Mutations in a nanobody modelled against a bacterial nucleotidyltransferase domain

The target is a bacterial protein containing a polymerase beta nucleotidyltransferase domain. The site spans several strands and their neighbouring helices and loops, with both acidic and hydrophobic side chains.

Target sequence: MNNAEFGLGEAVIRSVLEVFSAHPEVDEVILYGSRAKGNYKEGSDIDLTMKGKDLNFSLLSTINQQLYDLPIPYTVDLSILSNISNANLVEHIHRVGKVFYSKEAYAKR

Starting nanobody: QVQLQESGGGLVQAGGSLRLSCAVSGITVSSATVYWYRQAPGKQRELVAIIYRRGFTEYADSAKGRFTISRDNTKNTVYLQMDNLKPEDTAVYYCNAKHNGRQYWGQGTQVTVSS

Predicted complex (target, then binder):
Amino acid sequence: MNNAEFGLGEAVIRSVLEVFSAHPEVDEVILYGSRAKGNYKEGSDIDLTMKGKDLNFSLLSTINQQLYDLPIPYTVDLSILSNISNANLVEHIHRVGKVFYSKEAYAKR
Amino acid sequence: QVQLQESGGGLVQAGGSLRLSCAVSGITVSSATVYWYRQAPGKQRELVAIIYRRGFTEYADSAKGRFTISRDNTKNTVYLQMDNLKPEDTAVYYCNAKHNGRQYWGQGTQVTVSS
């Protein structure tokens, strides 16, 4: 299905997944916010948060630049889940978040 | 058009404080994720702090506990409060905003910390 997931086209999703797949420190990426809830607007940002044991701010900065360099018409807001101190946001992510990338699942493709 | 202008830099003695401002025009500041970078002479530019559209923040290890990024939506401005400054904090500080798939940079403000 070409664009059923999160209001994003298959090519956009594939491009973003490929960025994460290049970084073995990233175990999972969770999509949250309006695209996870299904109430996004045209052009809504892509809210992503990373899970992994060895994630750090330097890696976050590198991945952010790689995502920015993609030829996609969206802004990706990328964070590290374990660094989020806002309890309401963490609860939101746990309740409505969808697995966007899994290192294990991606490797089996 | 979208413009970012930094201010608040200057010369300060070690242990002192400065508050940097990033005045944003052309977009509503709460619609963008805003970053503070710094670049010392002869060094690569490094990310120091982030304030996300949703209002939460993230910091480099070198900034944690000393720097605070914040946003005032009524003034359309992002701040970087820098406390307990050290000579290694000497750099040009830049704000950067990402909005609708584009990014925007300010011109930078010089911070010099003397020992």

Numbering is sequential along each chain and follows no antibody scheme. The structures and binding effects described here are a model's estimates, and none has been measured. Each round mutates the working design, the best nanobody so far, and is compared with it.

The first round changes Ile50 to Val in CDR2, where the isoleucine rests against target Phe57. Under this mutation, predicted binding is much worse. The model cannot place the variant reliably, suggesting that even one methylene group matters in reaching the phenyl ring.

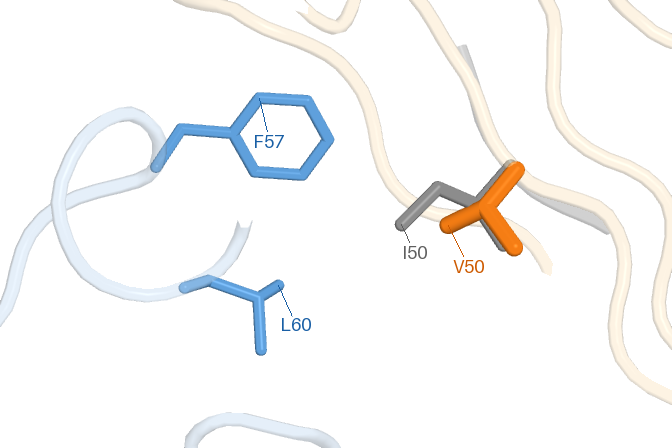
Ile50 to Val beside target Phe57 and Leu60, with the old side chain gray, the new one orange and target residues blue. Throughout, dashed lines are the polar contacts of just the one model drawn; some don't hold up in repeat predictions, and the text doesn't count them.

Round 2 changes Glu58 to Ile. This CDR2 glutamate lies against target Phe57 and Asn83 and hydrogen-bonds to the latter. In the computational screen, the mutation greatly weakens binding. No dependable complex emerges, perhaps because a branched hydrocarbon cannot supply the polar tip this position uses.

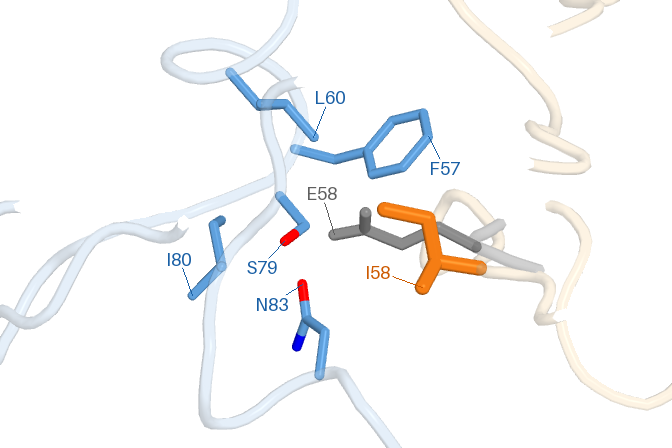
Glu58 to Ile with target Phe57, Ser79, Ile80 and Asn83.

Round 3 changes Phe56 to Ile, replacing a CDR2 ring that contacts target Ser79, Ile84 and Leu89. The predicted change in binding is a large decrease. The nanobody's placement becomes uncertain. Isoleucine is also hydrophobic, so the patch probably needs the ring's breadth.

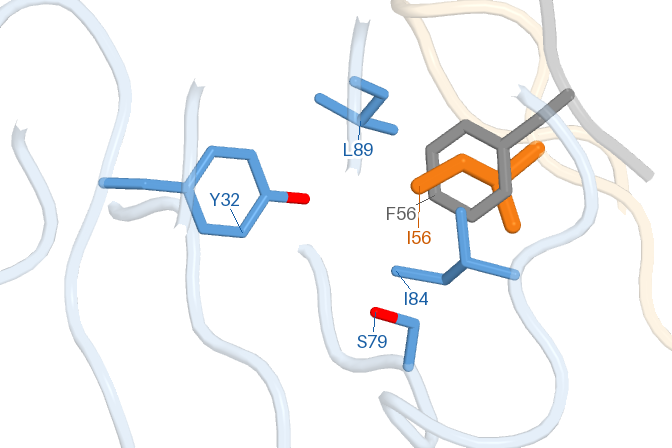
Phe56 to Ile with target Tyr32, Ser79, Ile84 and Leu89.

Round 4 changes Tyr59 to Phe at a CDR2 position that only grazes target Phe57. Upon this mutation, the complex is expected to form more readily, and Phe59 joins the working design. Its contact remains marginal, while binder Lys98 now meets target Tyr68. The local contacts do not explain the gain.

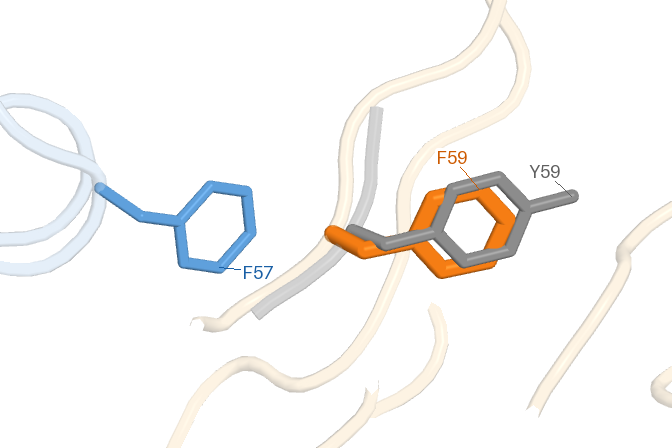
Tyr59 to Phe near target Phe57.

Round 5 changes Tyr35 to Phe in CDR1, where the tyrosine lightly brushes target Asn64, Val76 and Asp77. Under this mutation, modelled binding is much worse. The phenylalanine brushes only Asn64. The missing hydroxyl may have suited these polar surroundings, although such faint contacts hardly account for the loss.

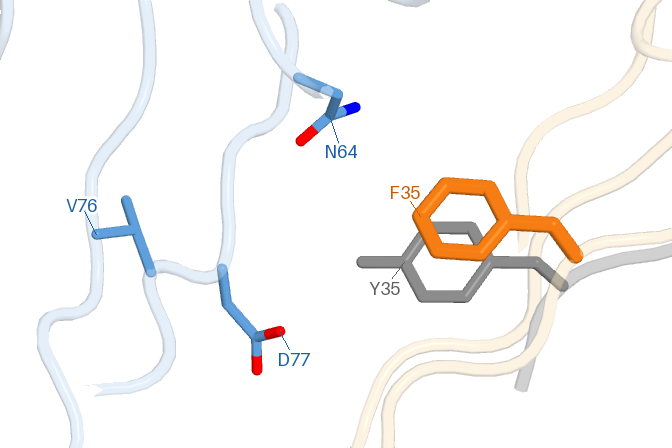
Tyr35 to Phe with target Asn64, Val76 and Asp77.

Round 6 changes Arg53 to Gly. This CDR2 arginine forms salt bridges with target Asp45, Asp47 and Asp77. The screen predicts far weaker binding. The model finds no trustworthy arrangement, plausibly because the acidic cluster loses a positive partner and the loop becomes more flexible.

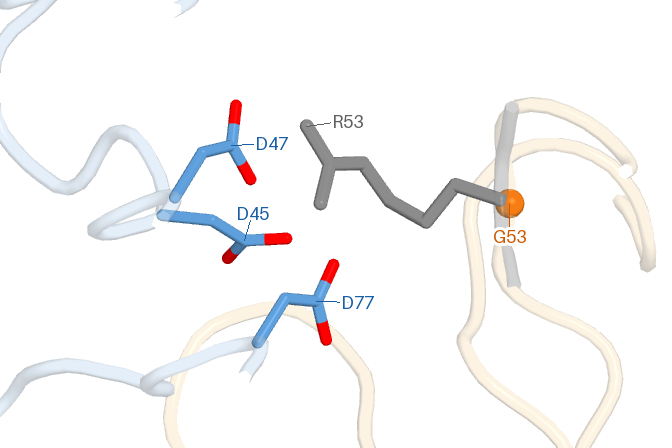
Arg53 to Gly, laid onto the earlier design's pose, with target Asp45, Asp47 and Asp77.

Round 7 changes Glu58 to Gln, again replacing the glutamate beside target Phe57 and Asn83. The computed change in binding is a large increase, and Gln58 is carried forward. It keeps both neighbours, reaches target Ser79, and hydrogen-bonds to the backbone of target Ile80 instead of to Asn83. Binder Leu47 and Tyr52 gain contact with target Leu60 and Asp77, respectively, while binder Lys98 loses its hold on target Tyr68. A neutral amide can donate a hydrogen bond and is easier to bury than a carboxylate, which may explain why it outperforms both glutamate and isoleucine.

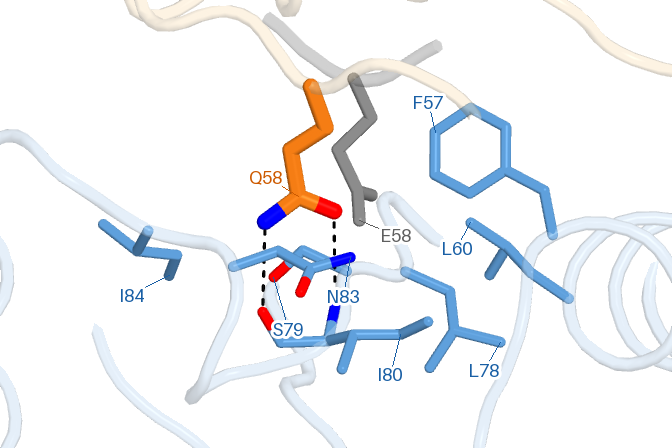
Glu58 to Gln with target Phe57, Ser79, Ile80 and Asn83.

Round 8 changes His99 to Tyr in CDR3, where the histidine skims target Thr75. Upon this mutation, the complex is predicted to form about as readily, so His99 stays. Tyrosine makes the same glancing contact, suggesting that neither ring contributes much.

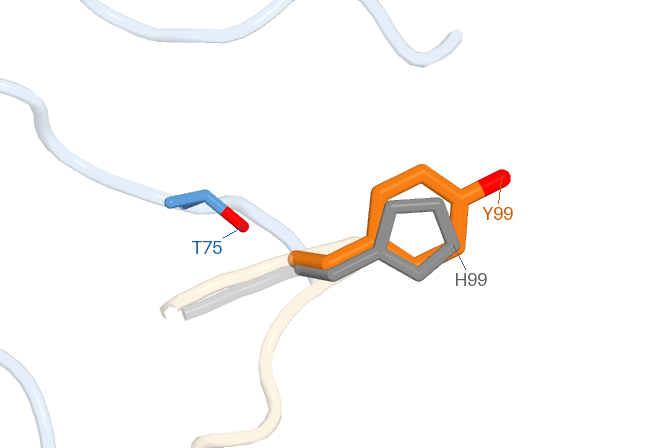
His99 to Tyr near target Thr75.

Round 9 changes Tyr35 to Ser, replacing a side chain that now only brushes target Asn64. Under this mutation, predicted binding is worse. Serine makes no lasting contact with the target. Tyrosine may need both its reach and its hydroxyl, but the contacts do not explain why serine costs less than phenylalanine did.

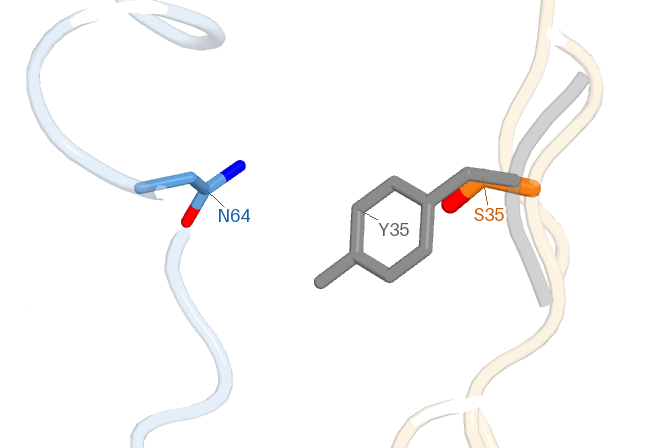
Tyr35 to Ser near target Asn64.

Round 10 combines Thr33 to Val, Ile50 to Val, Phe56 to Tyr and Phe59 to Tyr. Thr33, in CDR1, hydrogen-bonds to target Asp77. Ile50 meets target Phe57, Phe56 covers target Ser79, Ile84 and Leu89, and Phe59 grazes target Phe57 and Asn83. In the screen, the combination is predicted to weaken binding sharply. No reliable complex is found. Val50 was damaging alone and could suffice, so the others cannot be judged individually.

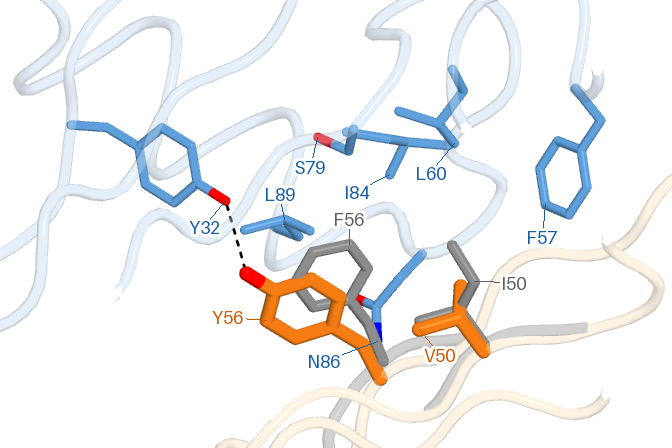
Phe56 to Tyr and Ile50 to Val with target Phe57, Ser79, Ile84 and Leu89.

Round 11 changes Gln103 to Arg in CDR3, where the glutamine lies against target Tyr68. The expected change in binding is a decrease. Arginine keeps that contact and hydrogen-bonds to target Gln65, and binder Lys98 meets target Thr75, but binder Leu47 parts from target Leu60. The added contacts may come at the price of poorer seating elsewhere.

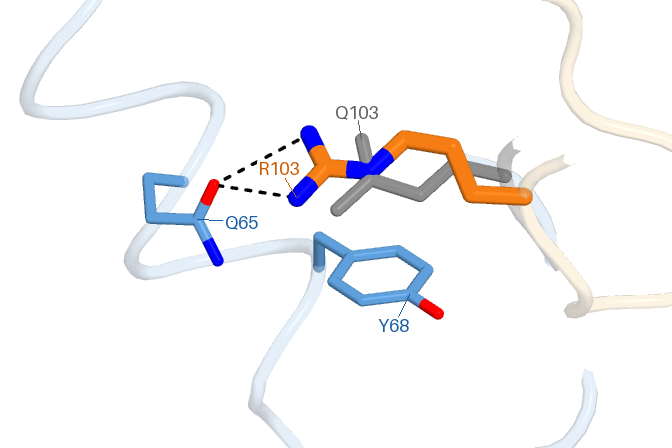
Gln103 to Arg with target Gln65 and Tyr68.

Round 12 changes Gly101 to Leu in CDR3, where the glycine backbone hydrogen-bonds to target Thr75. Upon this mutation, the modelled complex forms about as readily, and the working design is unchanged. Leucine settles against target Pro73 and Tyr74, while the backbone bonds from binder positions 100 and 101 to Thr75 disappear. Hydrophobic contact seems to offset the lost bonds.

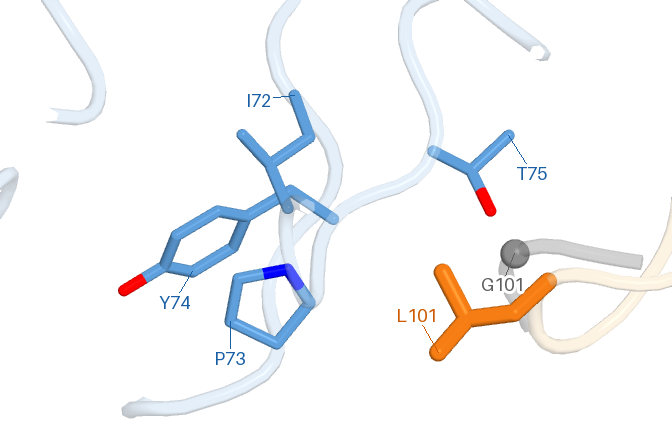
Gly101 to Leu with target Pro73, Tyr74 and Thr75.

Round 13 changes Asn100 to Ser, at the neighbouring CDR3 residue whose backbone also bonds to target Thr75. Under this mutation, predicted binding is essentially unaffected, and Asn100 is retained. Serine only skims Thr75, implying that this bond is dispensable.

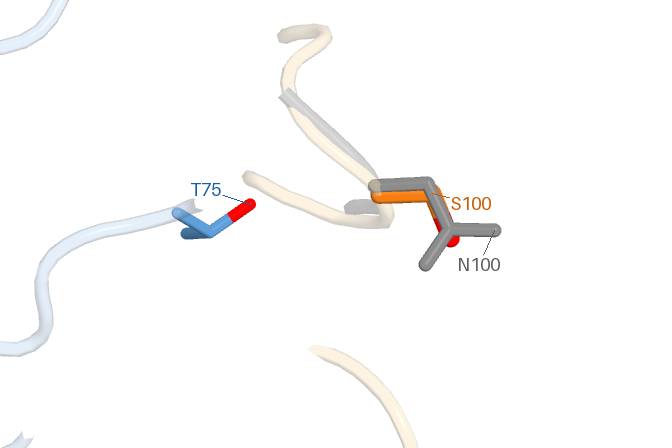
Asn100 to Ser near target Thr75.

Round 14 combines Thr33 to Asn, Tyr52 to Phe, Arg54 to Tyr and Gly101 to Phe. Thr33 and Gly101 bond to target Asp77 and Thr75, respectively. In CDR2, Tyr52 lies along target Asp77, Leu78 and Ser79 and bonds to the Leu78 backbone, while Arg54 rests on target Tyr32 and pairs with target Asp47. The screen predicts much weaker binding. The model cannot settle on a placement. Removing the Tyr52 hydroxyl and the Arg54 charge could both contribute, but their effects cannot be separated.

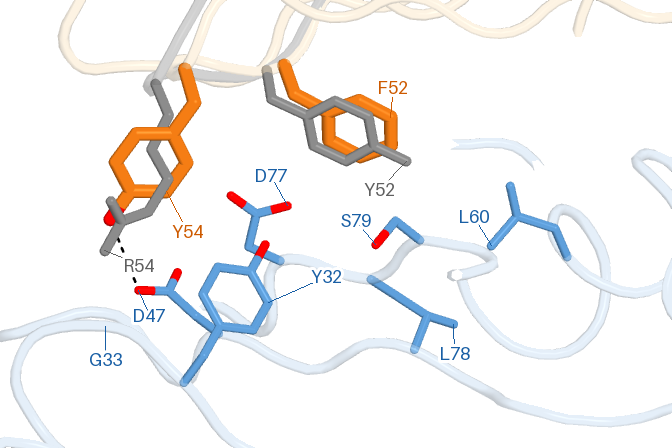
Tyr52 to Phe and Arg54 to Tyr with target Tyr32, Asp47, Asp77, Leu78 and Ser79.

Round 15 changes Arg54 to Ser, replacing the partner of target Tyr32 and Asp47 on its own. The computed change in binding is a large decrease. Serine holds no steady contact. Binder Leu47 also loses target Leu60, and binder Gln58 loses target Ser79 and its bond to target Ile80. The long, charged arginine probably helps seat the wider interface.

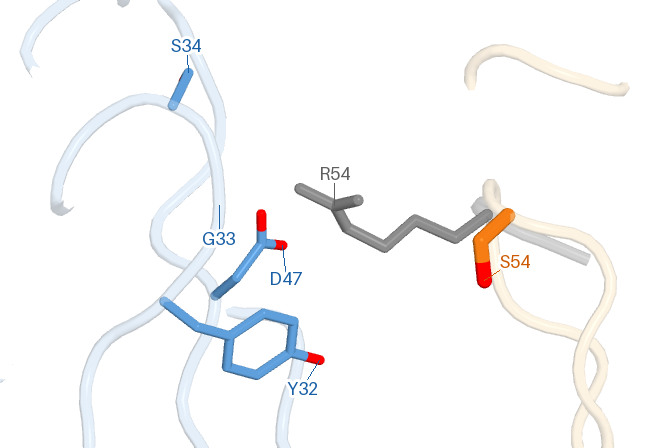
Arg54 to Ser with target Tyr32, Gly33, Ser34 and Asp47.

Round 16 combines Tyr35 to Asn, Tyr52 to Leu, Arg54 to Lys and Phe59 to Tyr. Tyr35 and Phe59 touch the target only lightly, Tyr52 follows the target strand at Leu78, and Arg54 engages target Tyr32 and Asp47. Upon these mutations, the complex is predicted to form far less readily. Asn35 loses contact, Leu52 touches only target Asp77, and Tyr59 stays marginal. Lys54 keeps the salt bridge but leaves Tyr32. Binder Gln58 and Gln103 gain backbone-mediated hydrogen bonds to target Leu78 and Tyr68, while contacts with target Leu60 and Asn83 lapse. Reduced packing may be responsible, though no single mutation can be blamed.

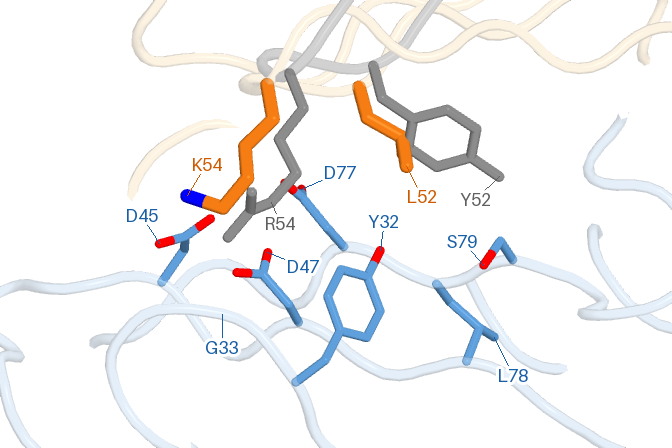
Tyr52 to Leu and Arg54 to Lys with target Tyr32, Asp47, Asp77, Leu78 and Ser79.

Round 17 combines Arg53 to Lys with three CDR3 mutations, Lys98 to Leu, Gly101 to Leu and Gln103 to Tyr. Arg53 pairs with the target's aspartate cluster, and Lys98 grazes target Asn64, Tyr68 and Thr75. Gly101 bonds to Thr75, and Gln103 rests on Tyr68. Under these mutations, predicted binding is better, and all four enter the working design. Lys53 pairs only with target Asp45. Leu98 contacts target Tyr68 and Thr75, Leu101 covers target Pro73 and Tyr74, and Tyr103 lies against Tyr68 with an added backbone hydrogen bond. The nanobody's backbone bonds to Thr75 are lost, while its framework residues Tyr37 and Lys64 bond to target Ser61 and Asn83, respectively. Broader hydrophobic coverage is a plausible cause, but the credit is shared, and Leu101 alone was neutral.

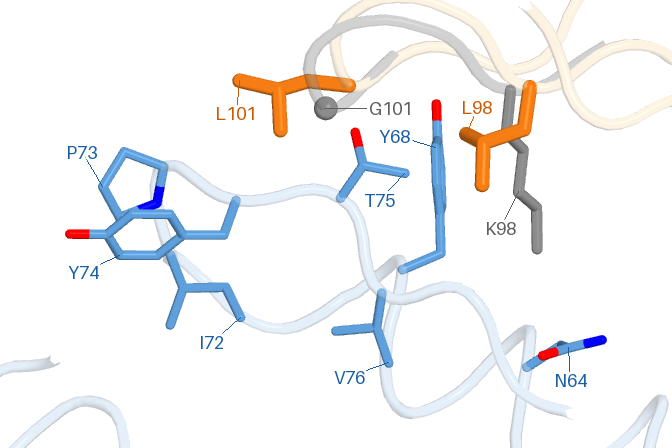
Gly101 to Leu and Lys98 to Leu with target Tyr68, Pro73, Tyr74 and Thr75.

Round 18 changes Phe56 to Tyr, at the ring covering target Ser79, Ile84 and Leu89. In the computational screen, this greatly weakens binding. Tyrosine keeps Leu89 and meets target Asn86 but leaves Ser79 and Ile84. Binder Arg54 and Gln58 lose contact with target Tyr32 and Asn83, respectively, and binder Tyr103 loses its backbone bond. The hydroxyl probably displaces the ring from a largely nonpolar seat.

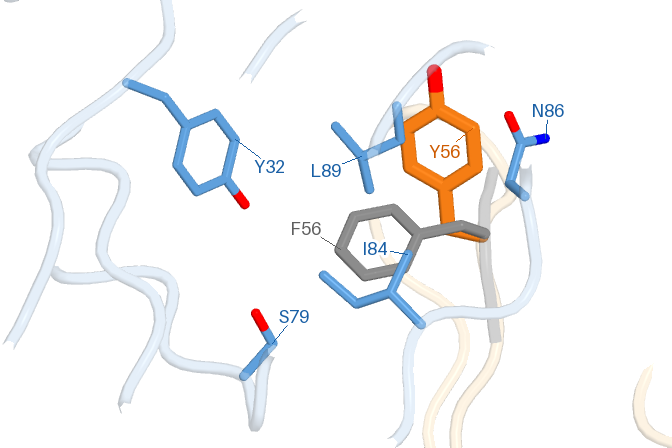
Phe56 to Tyr with target Tyr32, Ser79, Ile84, Asn86 and Leu89.

The best design overall comes from round 17 and carries Lys53, Gln58, Phe59, Leu98, Leu101 and Tyr103. Its interface is modelled with confidence, and it is predicted to bind far better than the starting nanobody.

Final nanobody: QVQLQESGGGLVQAGGSLRLSCAVSGITVSSATVYWYRQAPGKQRELVAIIYKRGFTQFADSAKGRFTISRDNTKNTVYLQMDNLKPEDTAVYYCNALHNLRYYWGQGTQVTVSS

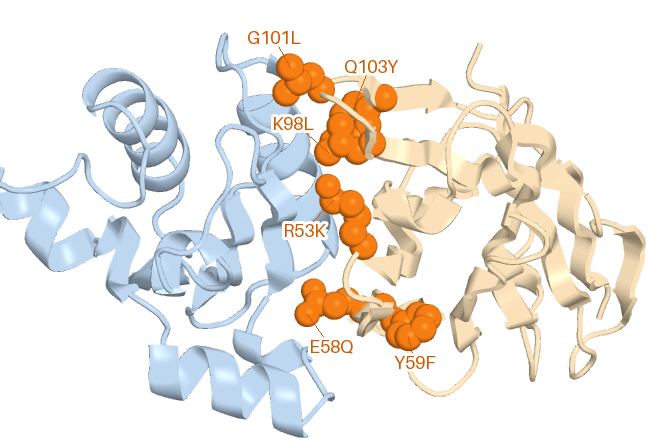
The final complex, with the target pale blue, the nanobody pale orange and side chains that differ from the start as orange spheres.

The predictions favor an interface carried mainly by CDR2. They call for binder Ile50 against target Phe57, an unsubstituted phenyl ring at binder position 56 against target Ile84 and Leu89, and a neutral amide at binder position 58 to reach the target backbone. The target's acidic cluster suits positive side chains, with arginine at binder position 54 and arginine or, in the final combination, lysine at 53. Binder Thr33 and Tyr52 hydrogen-bond to the target strand, although neither was mutated alone. Binder Tyr35 and Phe59 are favored despite their faint contacts.

CDR3 appears more tolerant, and the models favor leucines and a tyrosine together across the target's Tyr68 to Thr75 stretch. They argue against shortening binder residue 50, stripping the charged side chain from 53 or 54, and placing isoleucine or tyrosine at 56, isoleucine at 58, phenylalanine or serine at 35, or arginine at 103.